The target is a CARD domain-containing protein from Elopomorpha: MGSVSTDSERAGAAQLVSAQSAPAPQSAVVRFVDDHRAELIQRVTLVEPIADALKHLIQDEAYSNIRAARTSQEKMRVLYQALHSGGPVLKAAFYTALYQKEPHLVQHLGAV

The starting design is a minibinder of 94 residues: GEEESEEEKEEEKEQLKFAFEAFKEALEALKEYAKRSPDGDDEIIERYEKLLRENSRLYREFEEADPEDYEDVRERLQELFARFLRVLQEEASQ

This is the structural model for those sequences.
């Protein structure tokens, strides 16, 4: 009488540090918006005017949450959640609104 | 330094190219969005098309402009942006 049950599993921690195969290259404006997230969250102050300009393109719930947030930083974090969900078109519109409302900030950050 | 001035001019040129391209992308996409809207309005679509034409005309002027004129180009582009944002706000008020 003997039951032999041996199951030796090695959880391979062979995480391939693989270059993720990117889909088609993102537009430069999408990269700009994504790459400057941290600095834009810290420095943008006219968050509600920017959100107002984009109101048609964001869900009412997201817009309400932006207005309800207490600080510009919190408003920008909520706005960036909407930008992520809205994708490239909303990010391009956001860049346009950002440029119109805070042109010197955009000029300071540059094109790349 | 003079090298910094030249670098600043090149960065300004690239930034303006970004702005023209971003605006074109936004206008084209929003025009298509407006065409699919149940409340689609040919007037709104026409306003986006007019802004696209004005963006293209200003871009051609920018391509021929000297860097000393880039501030004027930027101001005119910002005026186009303001008109665009007004169209967006008017559409949202429907």
């Amino acid at each position: 009488m003997g039951s032999v049950s041996t199951d030796s599993e090695r959880a391979g921690a062979a995480q391939l540090v693989s270059a993720q195969s990117a889909p088609a290259p993102q537009s430069a404006v999408v990269r700009f918006v994504d790459d400057h997230r941290a600095e834009l969250i810290q420095r943008v102050t006219l968050v509600e005017p920017i959100a107002d300009a984009l109101k048609h393109l964001i869900q009412d719930e997201a817009y309400s949450n932006i207005r309800a947030a207490r600080t510009s930083q919190e408003k920008m974090r909520v706005l960036y959640q909407a930008l992520h969900s809205g994708g490239p078109v909303l990010k391009a519109a956001f860049y346009t609104a950002l440029y119109q409302k805070e042109p010197h900030l955009v000029q300071h950050l540059g094109a790349v | 330094g003079e090298e910094e001035s030249e670098e600043e001019k090149e960065e300004e040129k690239e930034q303006l190219k970004f702005a023209f391209e971003a605006f074109k992308e936004a206008l084209e996409a929003l025009k298509e969005y407006a065409k699919r809207s149940p409340d689609g309005d040919d007037e709104i679509i026409e306003r986006y098309e007019k802004l696209l034409r004005e963006n293209s005309r200003l871009y051609r002027e920018f391509e021929e402009a000297d860097p000393e004129d880039y501030e004027d180009v930027r101001e005119r582009l910002q005026e186009l942006f303001a008109r665009f944002l007004r169209v967006l706000q008017e559409e949202a008020s429907q």

The site is largely helical. Binder helix 1 lies along a mostly nonpolar stretch that includes target Val29, Phe32, Val89, Ala92 and Tyr95. Helix 3 meets a more polar flank containing target His56 and Gln100, and both helices reach target Thr96 and Tyr99. All structures, and all effects on binding, are computed rather than measured. Each variant alters the binder and is compared with the baseline, the best design so far.

## Variant 1: Phe81Thr

With Phe81Thr, the binder's predicted hold on the target tightens. In helix 3, the phenylalanine rests against target Thr96, Tyr99 and Gln100, and threonine gives up only Tyr99. Binder Leu77 now meets that tyrosine in place of Arg74 and Gln78, while Gln78 gains a hydrogen bond to the backbone of target Gln100. Removing the bulky ring may let the helix settle more favorably. This variant becomes the baseline.

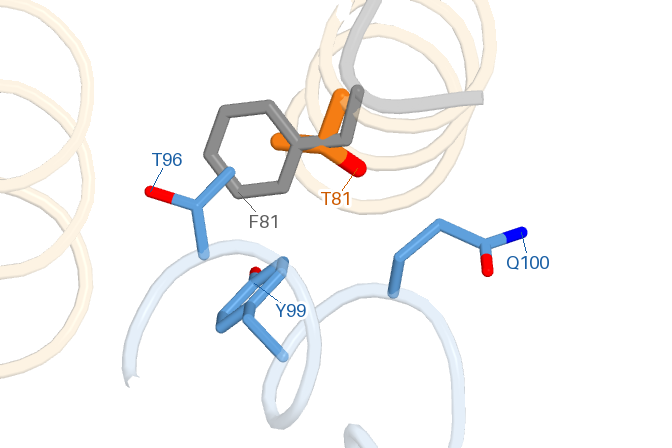
Phe81Thr beside target Thr96, Tyr99 and Gln100, with the old side chain gray, the new one orange and target residues blue. Throughout, dashed lines are the polar contacts of just the one model drawn; the text counts only contacts that most of the models share.

## Variant 2: Ala19Met

Relative to the baseline, Ala19Met is predicted to bind worse. Methionine in helix 1 keeps alanine's contact with target Tyr99 and extends to Gln107, but the pose shifts and binder Gln78 loses its hydrogen bond. The longer side chain may fit only at the expense of other interactions. Alanine stays.

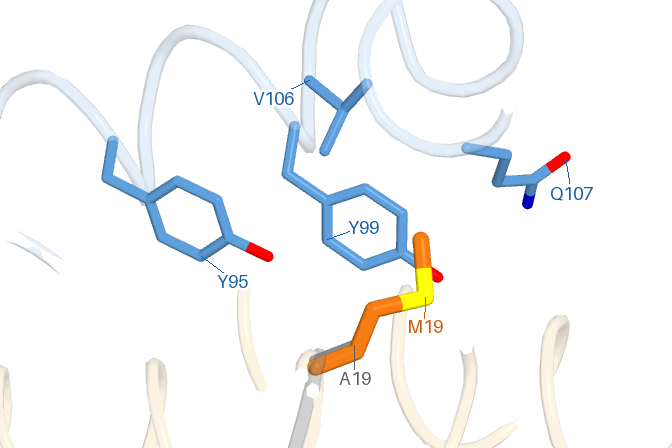
Ala19Met near target Tyr95, Tyr99, Val106 and Gln107, with the old binder laid onto the new pose.

## Variant 3: Ala22Leu

In models of the complex, the Ala22Leu variant binds more favorably than the baseline. Alanine at this helix 1 position touches target Val29 and Tyr95; leucine also reaches Ala28 and Phe32, apparently filling a hydrophobic hollow. Nearby, binder Glu25 gains hydrogen bonds to the backbone of target Ala28 and Val29, although binder Phe18 loses touch with both. The change is carried forward.

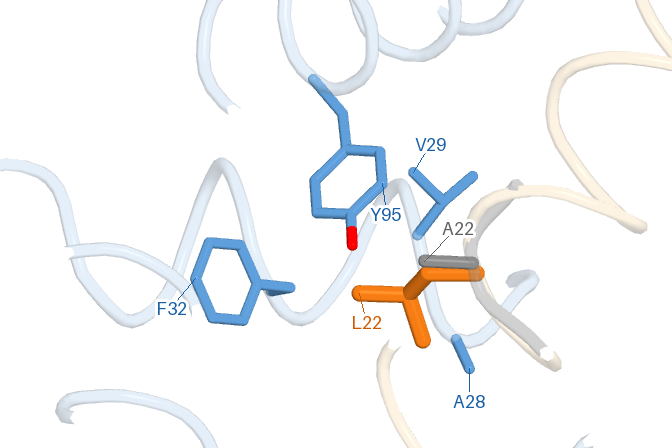
Ala22Leu among target Ala28, Val29, Phe32 and Tyr95, with the old binder laid onto the new pose.

## Variant 4: Arg74Phe

The Arg74Phe variant shows much poorer predicted binding. Arginine in helix 3 lies against target His104 and Gln107. Phenylalanine trades the histidine for target Tyr99 and Pro103, and the hydrogen bond from binder Gln78 disappears. A flexible, charged side chain seems to suit this polar edge better than a rigid ring, and arginine is retained.

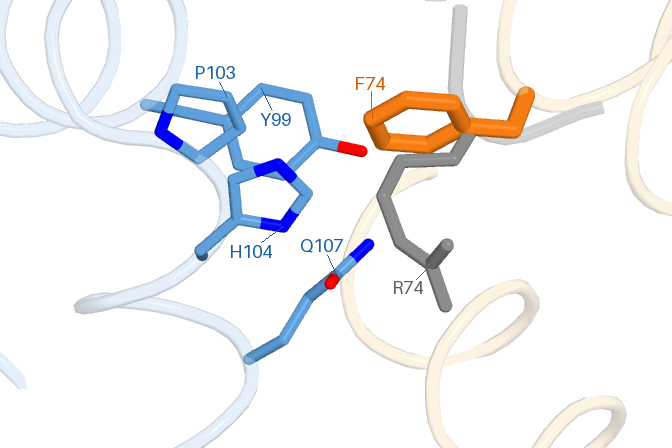
Arg74Phe with target Tyr99, Pro103, His104 and Gln107.

## Variant 5: Ser93Arg

With Ser93Arg, the modelled hold on the target is essentially unchanged. Neither side chain makes a lasting contact from the end of helix 3, which probably explains why the added charge matters little. The baseline stands.

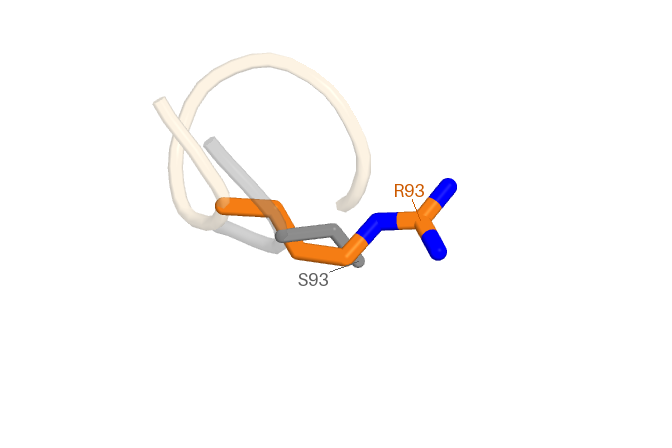
Ser93Arg, with no target residue close enough to draw.

## Variant 6: Thr81Arg

Thr81Arg is expected to bind far worse than the baseline. Threonine in helix 3 fits against target Thr96 and Gln100, but the variant cannot be placed reliably, so its contacts are unknown. Since phenylalanine also fares worse than threonine, limited room is a plausible cause. Threonine stays.

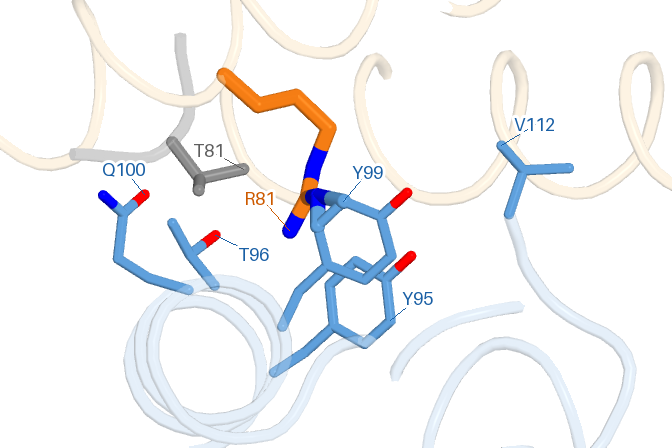
Thr81Arg with target Tyr95, Thr96, Tyr99, Gln100 and Val112.

## Variant 7: Tyr33Val + Leu88Lys + Gln89Asn

In the calculations, Tyr33Val + Leu88Lys + Gln89Asn binds much less favorably than the baseline. Beforehand, binder Tyr33 in helix 1 meets target Val89. In helix 3, Leu88 lies against target His56 and Leu57, and binder Gln89 grazes target Ala53. The variant has no dependable pose. Lost nonpolar contact may contribute, but no single change can be blamed, and none is kept.

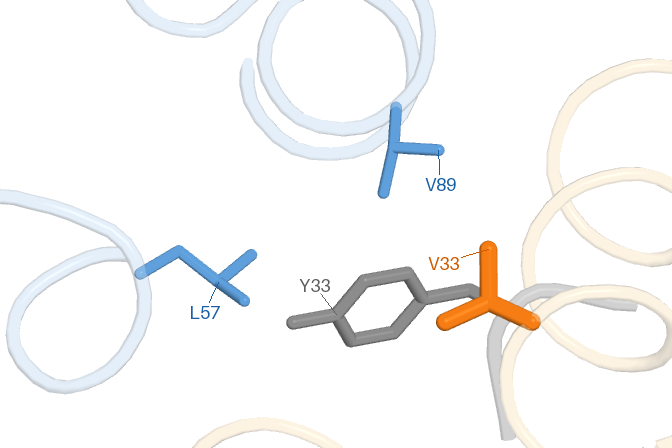
Tyr33Val near target Leu57 and Val89, with the variant laid onto the baseline pose.

## Variant 8: Lys24Gln + Ser56Arg + Leu88Ser

The Lys24Gln + Ser56Arg + Leu88Ser variant shows about the same predicted binding. Binder positions 24 (helix 1) and 56 (helix 2) remain outside the interface. In helix 3, Ser88 gives up leucine's contact with target Leu57 but hydrogen-bonds to target His56, so polar interactions may offset the lost packing. The changes are not adopted.

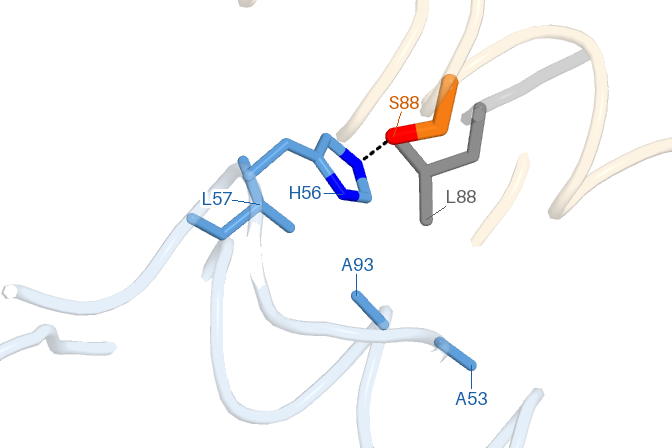
Leu88Ser with target Ala53, His56, Leu57 and Ala93.

## Variant 9: Glu21Pro + Ala26Glu + Ala82Val

With Glu21Pro + Ala26Glu + Ala82Val, the predicted hold loosens sharply. In the baseline, binder Glu21 makes no lasting contact, Ala26 meets target Ala92, and binder Ala82 meets target Gln100. The variant's placement is too uncertain to assign contacts. Proline could disrupt helix 1, and glutamate could press a charge against nonpolar surface, but these effects cannot be separated from that of valine in helix 3. All are discarded.

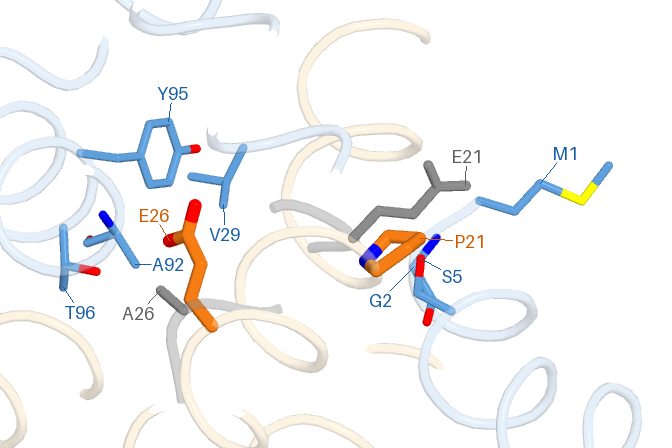
Ala26Glu and Glu21Pro laid onto the baseline pose, with target residues including Val29, Ala92, Tyr95 and Thr96.

## Variant 10: Phe23Leu

Relative to the baseline, Phe23Leu is predicted to bind far worse. The ring in helix 1 rests on target Thr96, whereas leucine only brushes target Tyr95. Binder Arg74 also loses target His104, and binder Gln78 loses its hydrogen bond. Despite new contacts near the end of helix 3, hydrophobicity alone seems unable to replace the ring's shape and reach. Phenylalanine stays.

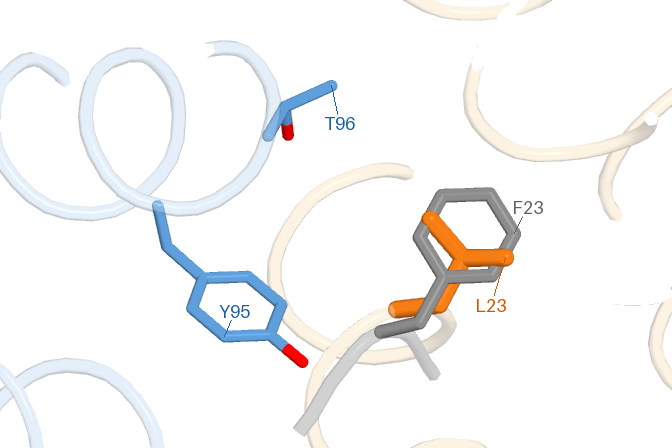
Phe23Leu beside target Tyr95 and Thr96.

## Variant 11: Leu77Gln

In the modelled complex, the Leu77Gln variant binds much less favorably than the baseline. Glutamine in helix 3 still touches target Tyr99 and even hydrogen-bonds to it. Binder Thr81 gains a hydrogen bond to target Gln100, but neither it nor binder Ala82 still packs against that residue. The new bonds may not repay the lost packing and the cost of taking polar groups out of water. Leucine is retained.

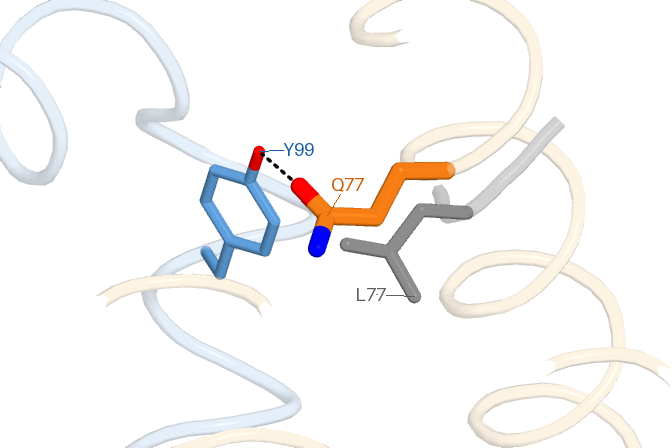
Leu77Gln beside target Tyr99.

## Variant 12: Ala29Ile + Ala92Gly + Ser93Arg

The Ala29Ile + Ala92Gly + Ser93Arg variant shows better predicted binding. In helix 1, isoleucine sits against target Val89 and Ala92, which alanine scarcely reaches. In helix 3, glycine reduces contact with target His56, and arginine stays clear of the interface. Fuller hydrophobic packing by isoleucine is the likeliest explanation, although that change is not tested alone. All three enter the baseline.

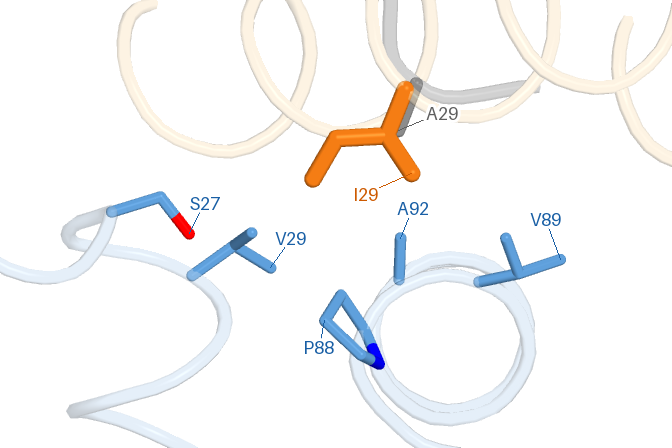
Ala29Ile with target Ser27, Val29, Pro88, Val89 and Ala92.

## Variant 13: Ala82Asn

With Ala82Asn, the computed hold is about the same. Both side chains touch target Gln100 from helix 3, and the amide adds no hydrogen bond, so it appears to offer little. Alanine stays.

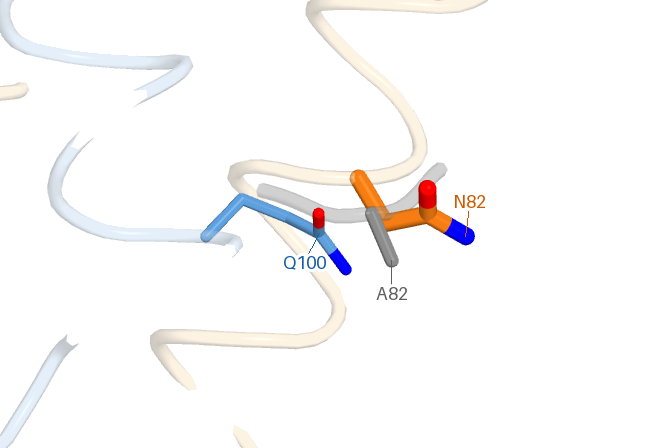
Ala82Asn beside target Gln100.

## Variant 14: Ala19Gly

Ala19Gly is expected to bind worse than the baseline. Without its methyl group, this helix 1 position loses target Tyr99 and only skims Tyr95; glycine may also destabilize the helix. Together with the methionine result, this suggests a space suited to alanine, which is kept.

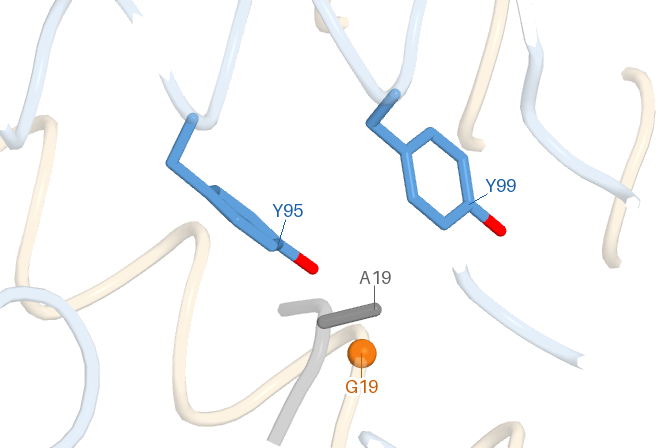
Ala19Gly near target Tyr95 and Tyr99.

## Variant 15: Ile29Asn

In the calculations, the Ile29Asn variant binds far less favorably than the baseline. Where isoleucine in helix 1 fits against target Val89 and Ala92, asparagine makes only glancing contact with them and with target Val29. A polar amide is probably a poor match for this nonpolar patch. Isoleucine remains.

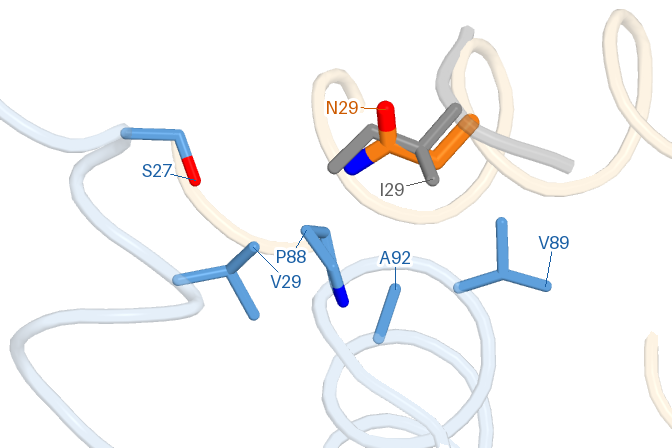
Ile29Asn with target Ser27, Val29, Pro88, Val89 and Ala92.

## Variant 16: Ser56Ala

The Ser56Ala variant shows essentially unchanged predicted binding. Neither residue engages the target from helix 2, consistent with the lack of effect. The change is not adopted.

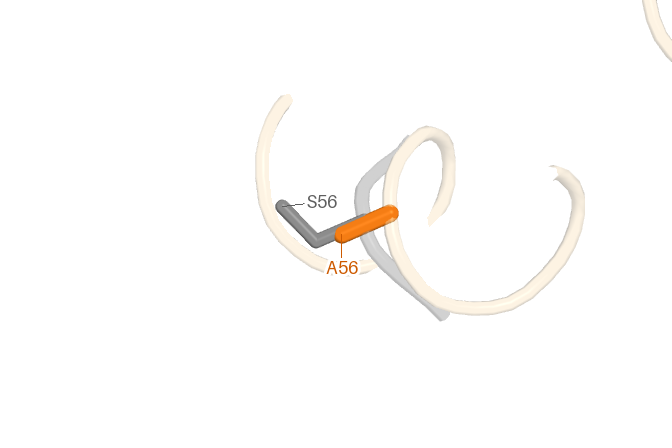
Ser56Ala, with no target residue close enough to draw.

## The resulting design

The best design carries Ala22Leu + Ala29Ile + Thr81 in place of phenylalanine, together with Ala92Gly + Ser93Arg, and is predicted to bind far better than the start, through a confidently modelled interface: GEEESEEEKEEEKEQLKFAFELFKEALEILKEYAKRSPDGDDEIIERYEKLLRENSRLYREFEEADPEDYEDVRERLQELTARFLRVLQEEGRQ

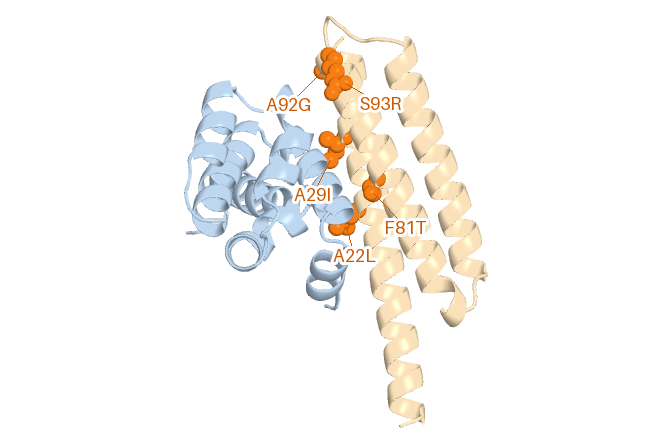
The final complex, with the target pale blue, the binder pale orange and side chains that differ from the start as orange spheres.

On binder helix 1, the predictions favor nonpolar side chains matched to the available space: Leu22 against target Ala28, Val29, Phe32 and Tyr95; binder Ile29 against target Val89 and Ala92; an aromatic ring at position 23 against target Thr96; and a small alanine at position 19 against target Tyr99. Binder Glu25 adds hydrogen bonds to the target backbone.

On helix 3, they favor a compact threonine at position 81, a nonpolar leucine at 77 beside target Tyr99, and arginine at 74 near target His104 and Gln107. The hydrogen bond from binder Gln78 to the backbone of target Gln100 appears worth preserving, since several poorer variants lose it. Binder positions 56 and 93 are tolerant, and position 82 accepts asparagine. The predictions argue against bulk at 19 or 81, glycine at 19, polar amides at 29 or 77, removing the ring at 23 and introducing one at 74.